A binder at this site has to cover aromatic and methionine side chains while also satisfying the acids, amides and histidines around them, on a surface built from helices and loops. The target is a putative gamma-glutamylcyclotransferase from Pseudomonadota, possibly one domain of it, and the binder is a nanobody. Every structure and binding outcome here is a prediction, with no measured affinity behind it.

Target sequence: MQNNDADALVNLRPENLFIYGSLAPGCPNHHIVDHIQGEWQPGTVEGYLVPKGWGAAMGFPGIVVTGSTKPKEKVKGMMLSSSQLRDNWAMLDDFEGEQYERIIVPVKLESGHIVDAYIYQIKPSK

Starting nanobody: QVQLQESGGGLVQPGGSLRLSCAASGSISRFSALGWYRQPPGKQREWVATIFKKGRIKYADSVKGRFAISRDNAKNTVYLQMNDLKPEDTAVYYCNAASPEENSWGQGTQVTVSS

Structure prediction before any mutation:
């Protein structure tokens, strides 16, 4: 396989995004991502949730995975696997804004398998 | 929580135009995404257009080239210019303002495209 063919195959590989908040299926902001075609699977990540101020009608906390001194807990969510994520990272970064950063974390699927995925965590405090 | 109020809907013939407005009770500059959605008769709500805080704009394929979303932060208003309207565009149109921690929907405005 030529190097150019390998590069093209890498560009077609699905990427993974773990969603634990309002973007998840059935949640108030899911409409932001529902145009991204892919497979949704339940899973968990290790982290701890930090409450965010906002009206009672929504109340979705953010996660801290890195830089935390608190004991981590299992955080449930949904993993989206999609080859279209590569065309949507800029939009997702814009949506999540400056308070969040995208990092790679292990996701434990219901099957017990562990898969790396991107997640938006609250940026650690300085 | 910000309150959103749509206006500008009505009855229009195929090929016509309408401009929808969505007035917010407070600042829209803090929201990550401002958008329009529609619910056709007897169908699920579907996405139409989104304008993001940094200015990125995305459209559903069905409206691309015919609809234009815009915002005026000073007036706390989001607009949807709808041109070359088709019977398939008949729906209740909803305005949405969203961030990772906040989501508000308007009450909706009826658009009917009928000869």
């Amino acid at each position: 396989m030529q190097n150019n063919d390998a590069d093209a195959l890498v560009n077609l590989r699905p990427e993974n995004l773990f969603i634990y908040g309002s973007l998840a299926p059935g949640c108030p902001n899911h409409h932001i991502v529902d145009h991204i075609q892919g497979e949704w699977q339940p899973g968990t990540v290790e982290g701890y949730l930090v409450p965010k101020g906002w009206g009672a009608a929504m109340g979705f906390p953010g996660i801290v995975v890195t830089g935390s001194t608190k004991p981590k807990e299992k955080v449930k969510g949904m993993m989206l696997s999609s080859s279209q994520l590569r065309d949507n990272w800029a939009m997702l970064d814009d949506f999540e804004g400056e308070q969040y950063e995208r990092i790679i974390v292990p996701v434990k699927l219901e099957s017990g398998h562990i898969v790396d995925a991107y997640i938006y965590q609250i940026k650690p405090s300085k | 929580q910000v309150q959103l109020q749509e206006s500008g809907g009505g009855l229009v013939q195929p090929g016509g135009s309408l401009r929808l407005s969505c007035a917010a009770s407070g600042s829209i500059s803090r929201f990550s995404a401002l958008g329009w959605y529609r619910q056709p008769p007897g169908k699920q709500r579907e996405w139409v257009a989104t304008i993001f805080k940094k200015g990125r704009i995305k459209y559903a394929d069905s409206v691309k080239g015919r609809f234009a979303i815009s915002r005026d932060n000073a007036k706390n208003t989001v607009y949807l210019q709808m041109n070359d309207l088709k019977p398939e565009d008949t729906a209740v149109y909803y305005c949405n303002a969203a961030s990772p921690e906040e989501n508000s929907w308007g009450q909706g405005t009826q658009v009917t495209v009928s000869s």

Numbering runs sequentially along each chain and follows no antibody scheme. Target residues are always labelled as such, and all others belong to the nanobody. Each step is made on, and compared with, the best design so far, which I call the template.

We begin in CDR3 with E101V. The glutamate lies against target K52 and W54 and hydrogen bonds to target Y100. Predicted binding is essentially unchanged, so the starting design remains the template. Valine touches target W54 and G55 and gives up the hydrogen bond, which suggests that the bond is worth little or that the nonpolar contact makes up for it.

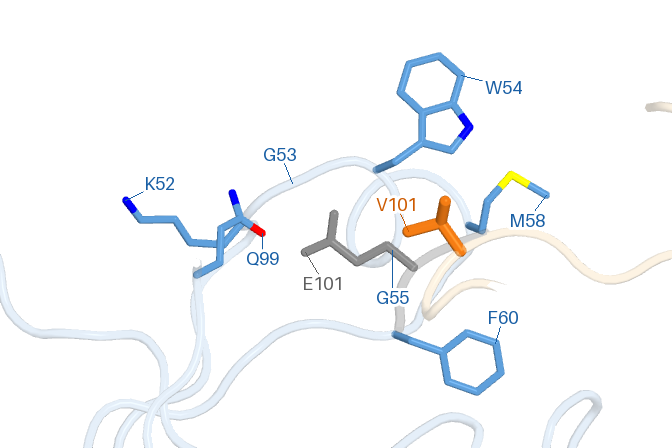
E101V near target K52, W54 and G55, with the old side chain in gray, the new one in orange and target residues in blue. Dashes in these pictures mark polar contacts in a single prediction; some don't hold up in repeat predictions, and the text doesn't count them.

S32K changes a CDR1 serine that rests against target F95 and hydrogen bonds to its backbone. The variant comes out far behind in the prediction. It has no reliable bound arrangement, so there are no new contacts to inspect. A long, charged lysine is probably hard to fit where a short polar group approaches the target's main chain.

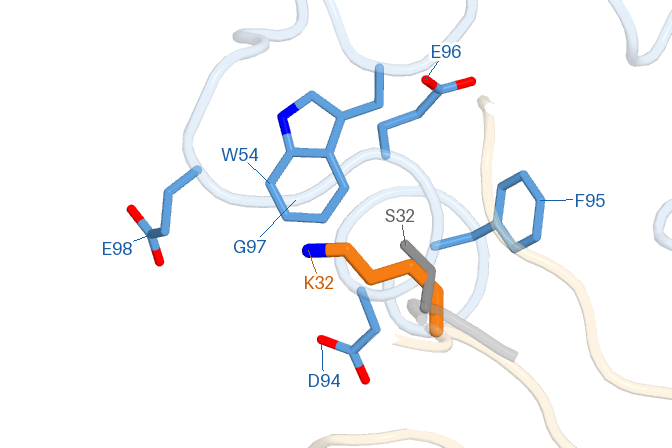
S32K beside target D94, F95 and E96.

In CDR2, K58M replaces a lysine that hydrogen bonds to target N88. Predicted binding is improved, and K58M joins the template. The methionine trades that bond for contact with target M91. It has much of lysine's reach without a charge to desolvate, so the likely gain is a better match to the nonpolar part of this helix.

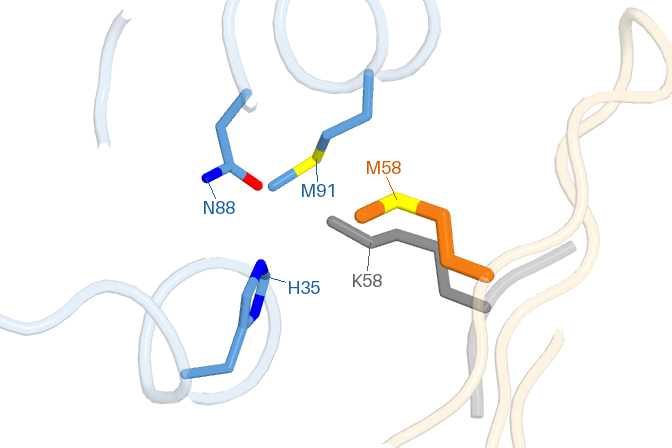
K58M with target H35, N88 and M91.

E101G removes the side chain of the glutamate, which in the current template leans on target W54. This one comes out ahead in the prediction and is carried forward. Glycine only grazes target W54, G55, A57 and M58, but its neighbors S99 and P100 now both meet target W54, while P100 loses contact with target E96. Glycine's small size and backbone freedom may let the loop settle against the indole in a way that glutamate and valine do not.

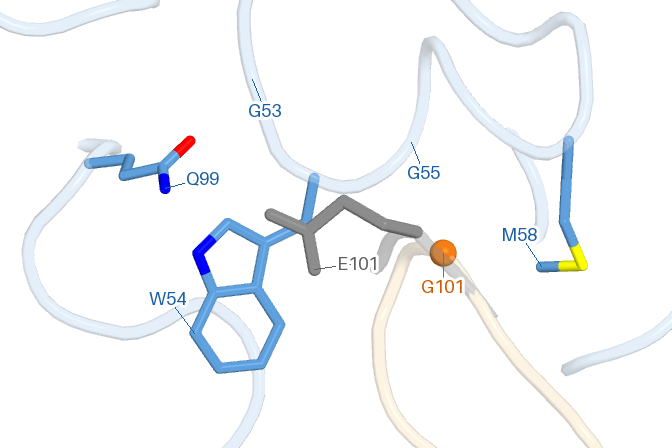
E101G next to target W54, G55 and M58.

A98Y puts an aromatic ring in place of a CDR3 alanine that makes only glancing contact with target N29, H31, I32 and F95. Predicted binding is sharply reduced, and the nanobody can no longer be placed with confidence. My inference is that the alanine occupies an enclosed space too small for tyrosine. Light contact need not mean spare room.

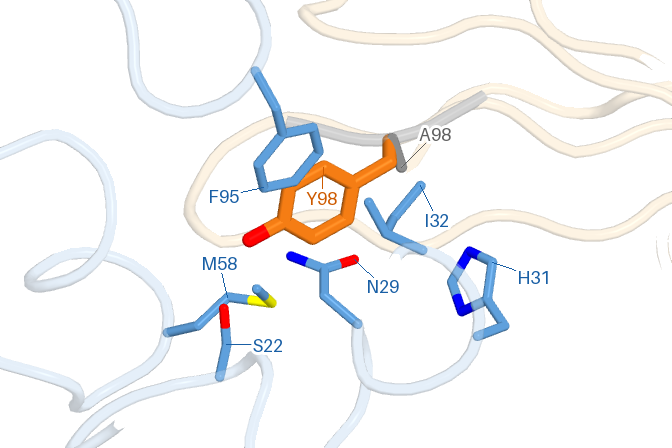
A98Y laid onto the earlier design's pose, among target N29, H31, I32 and F95.

The next step combines F52Y/R56G/A98G. In CDR2, F52 sits against target M91 and D94, while R56 runs along target A90 and M91 and forms a salt bridge with target D94. A98 has the light contacts just described. The combination falls far behind in the prediction, with no dependable model of the complex. Losing the arginine is a plausible cause, but the added hydroxyl and the missing methyl arrive with it, so the blame cannot be assigned.

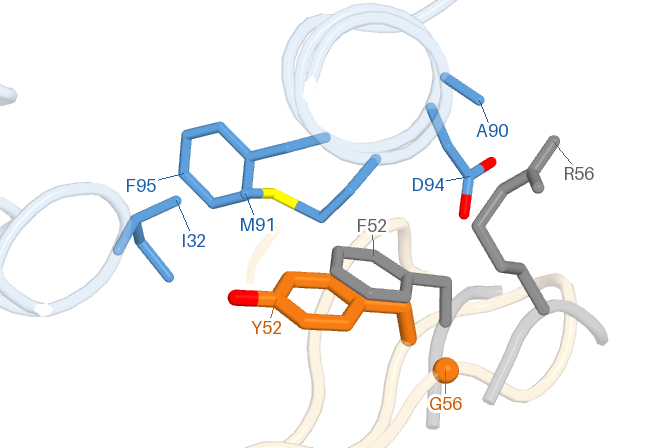
F52Y and R56G near target A90, M91 and D94.

N96T alters a CDR3 asparagine that both hydrogen bonds to target H31 and lies against it. The result is a large reduction in predicted binding. Threonine hardly reaches the histidine, and F52 also loses its contact with target D94. Both side chains are polar, but the shorter, branched one apparently cannot put its hydroxyl where the amide was.

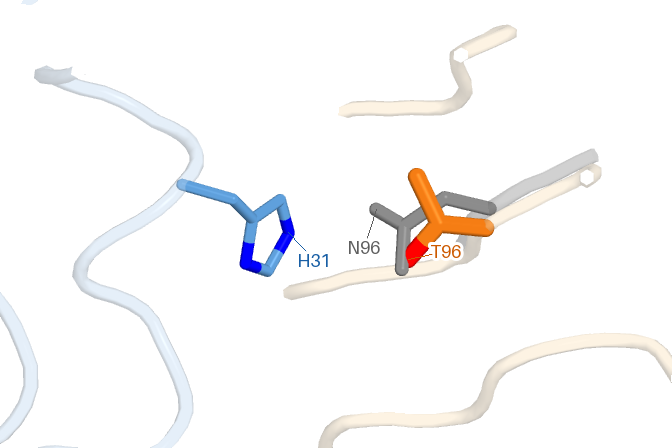
N96T facing target H31.

R56Y swaps out the arginine that covers target A90 and M91 and pairs with target D94. Predicted binding is greatly reduced. Tyrosine keeps both nonpolar contacts but cannot form the salt bridge. Elsewhere, K54 picks up contact and a backbone hydrogen bond with target D94, and P100 regains target E96. These do not compensate, which points to the arginine's charge pair as an important part of its contribution.

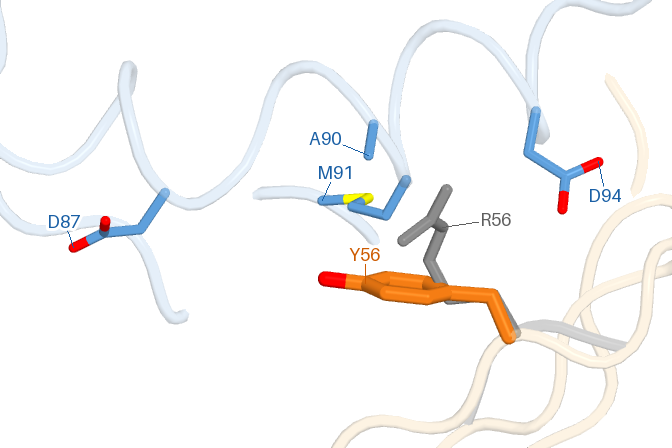
R56Y alongside target D87, A90, M91 and D94.

With N103T, the residue replaced is a CDR3 asparagine that hydrogen bonds to target N29 and the backbone of target P28. The prediction puts the variant about level with the template, and it is not adopted. Threonine keeps the bond to target N29 and rests against target P28. Meanwhile K54 gains a salt bridge with target E98, and P100 a backbone hydrogen bond to target S22. The gains and the lost bond seem roughly to cancel.

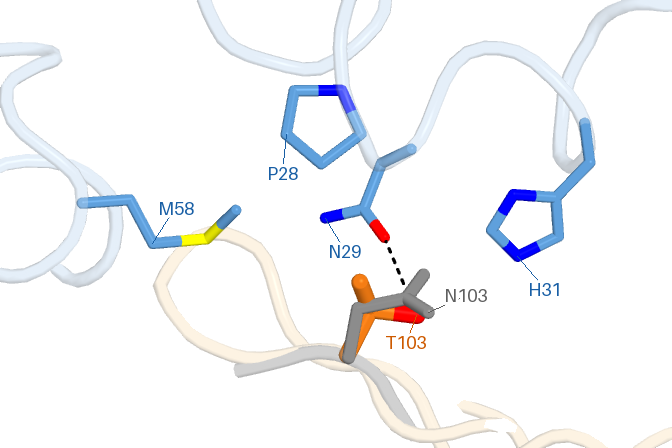
N103T near target P28, N29 and H31.

F52W/G101S/E102R spans two loops. F52 contacts target M91 and D94, G101 skims the target stretch around W54, and E102 just brushes target N29 and M58. Together they come out well behind in the prediction. Tryptophan retains only target M91, serine touches target W54 while S99 loses it, and arginine scarcely meets target M58. A new salt bridge from K54 to target D94 and contact between P100 and target E96 are not enough. Extra bulk may disturb either loop, but no single substitution is isolated.

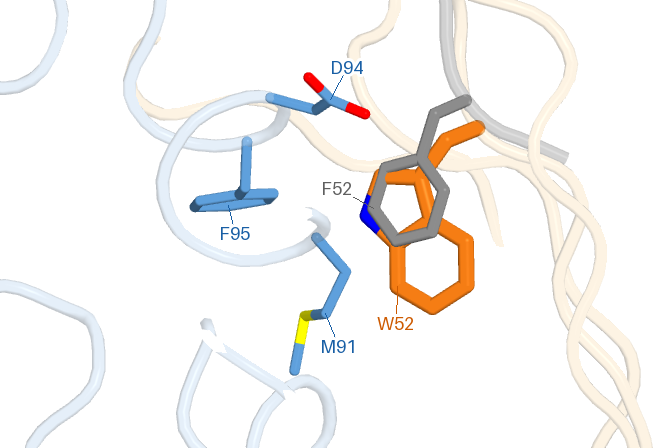
F52W with target M91, D94 and F95.

F52L exchanges the ring lying on target M91 and D94 for a branched aliphatic group. Predicted binding is reduced, though less drastically than in the previous step. Leucine touches both residues and target F95 too, while S99 loses target W54. The local contacts do not explain the loss, although a flat ring may simply fit this helix better.

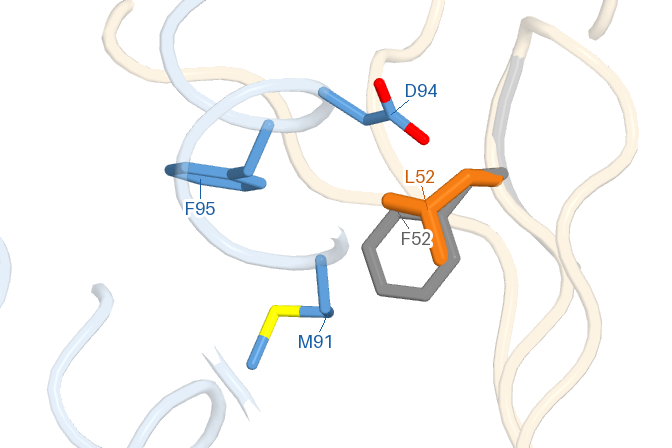
F52L against target M91, D94 and F95.

R56K keeps the positive charge of the arginine that spans target A90 and M91 and bridges to target D94. In the prediction it lands far behind. Lysine makes no salt bridge and only faint contact with target D87, A90 and M91. F52 loses target D94 and S99 loses target W54, although K54 now touches target D94 and P100 touches target E96. Taken with R56Y, this suggests that neither charge nor a flat surface is enough alone, and arginine's guanidinium supplies both.

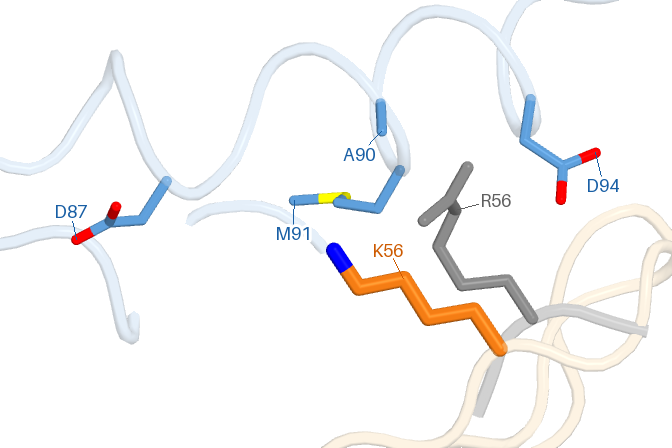
R56K beside target D87, A90, M91 and D94.

P100Y replaces the CDR3 proline that nestles against target W54 and F95. Predicted binding is heavily reduced, and no trustworthy pose emerges. Proline restricts the backbone and offers a compact ring that sits well on aromatic faces, so tyrosine probably costs both loop shape and fit.

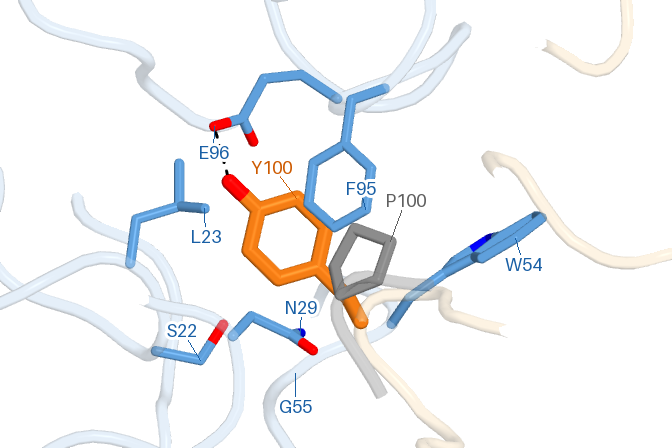
The nanobody's P100Y among target S22, W54, F95 and E96.

Back in CDR1, A33M lengthens an alanine that touches target F95. The variant ends up a long way behind in the prediction, with its placement on the target uncertain. Methionine is chemically compatible with phenylalanine, so size is the likelier problem: a methyl group may already fill the gap.

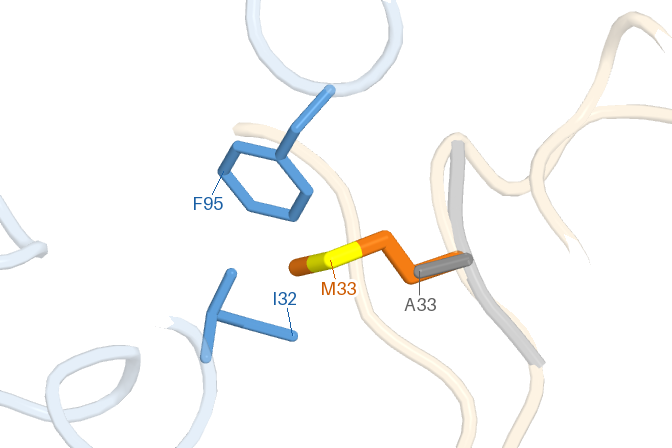
A33M laid onto the earlier design's pose, near target I32 and F95.

S32N/S99T/N103T exchanges three small polar residues. S32 contacts target F95 and bonds to its backbone, S99 touches target W54 and makes a backbone hydrogen bond to target N29, and N103 bonds to target P28 and N29. Predicted binding is improved, and all three enter the template.

N32 and T99 preserve their predecessors' contacts, while T103 gives up both hydrogen bonds and lies against target P28. K54 gains a salt bridge with target E98, and P100 adds a backbone hydrogen bond to target S22 and contact with target E96. The interface may be seating more snugly overall. N103T alone made no clear difference, so the other substitutions probably contribute, but their shares are unknown.

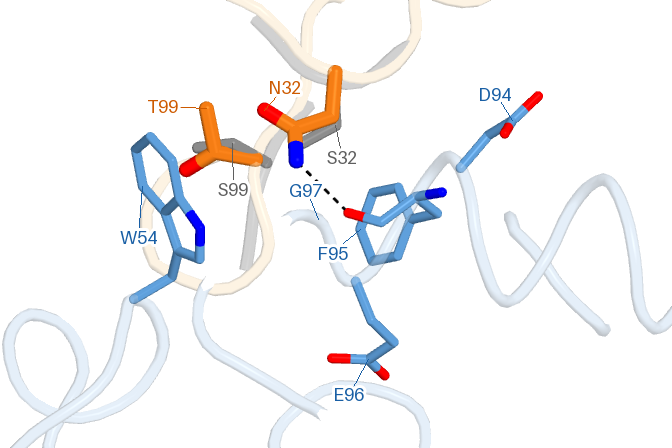
S32N and S99T with target W54, F95 and E96.

K54E/T99G/G101R reverses the charge paired with target E98, strips the side chain from the threonine contacting target N29 and W54, and enlarges the glycine that skims target W54, G55, A57 and M58. Predicted binding is much reduced. E54 finds no stable partner, G99 makes only marginal contact, and R101 touches target A57. P100 also loses its interactions with target S22, F95 and E96. Charge repulsion and a displaced CDR3 are both reasonable explanations, and this step cannot separate them.

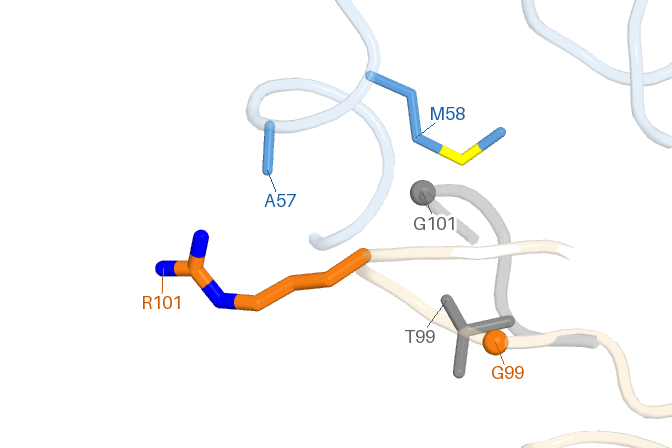
G101R and T99G near target A57 and M58, with the old binder laid onto the new pose.

A98D introduces an acid at the alanine lightly bordered by target N29, H31, I32 and F95. It comes out far behind in the prediction, and the bound geometry is unresolved. Aspartate is much smaller than the tyrosine tried here, but it may still crowd the space, and burying a carboxylate beside isoleucine and phenylalanine is likely costly.

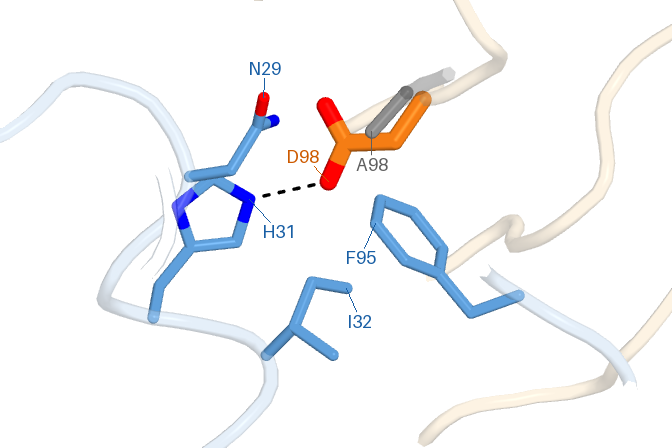
A98D among target N29, H31, I32 and F95.

The best design overall carries S32N/K58M/S99T/E101G/N103T. Its predicted binding is greatly improved over the start, and its interface is modelled with confidence.

Final nanobody: QVQLQESGGGLVQPGGSLRLSCAASGSISRFNALGWYRQPPGKQREWVATIFKKGRIMYADSVKGRFAISRDNAKNTVYLQMNDLKPEDTAVYYCNAATPGETSWGQGTQVTVSS

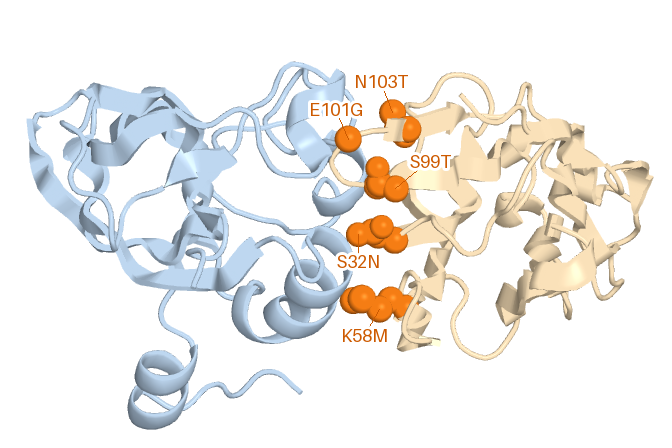
The whole final complex, with the target in pale blue, the nanobody in pale orange and the side chains that differ from the start as orange spheres.

Along the target helix bearing A90, M91 and D94, the predictions favor nonpolar coverage with a well-placed charge: phenylalanine at nanobody position 52, methionine at 58 and specifically arginine at 56. Around target F95 they favor compact residues, with a short hydrogen bonding side chain at 32, alanine at 33 and proline at 100. Target H31 is best served by N96, flanked in the model by framework Y37 and W105, while framework W47 meets target H35. Those framework positions are untested.

Near target W54, the preferred loop has a small hydroxyl residue at 99 and glycine at 101. Position 103 accepts asparagine or threonine, and lysine at 54 complements target E98, although its effect is never isolated. The predictions argue against long or bulky side chains at 32, 33, 98 and 100, against an acid at 98, and against treating lysine as a stand-in for R56 or threonine as one for N96.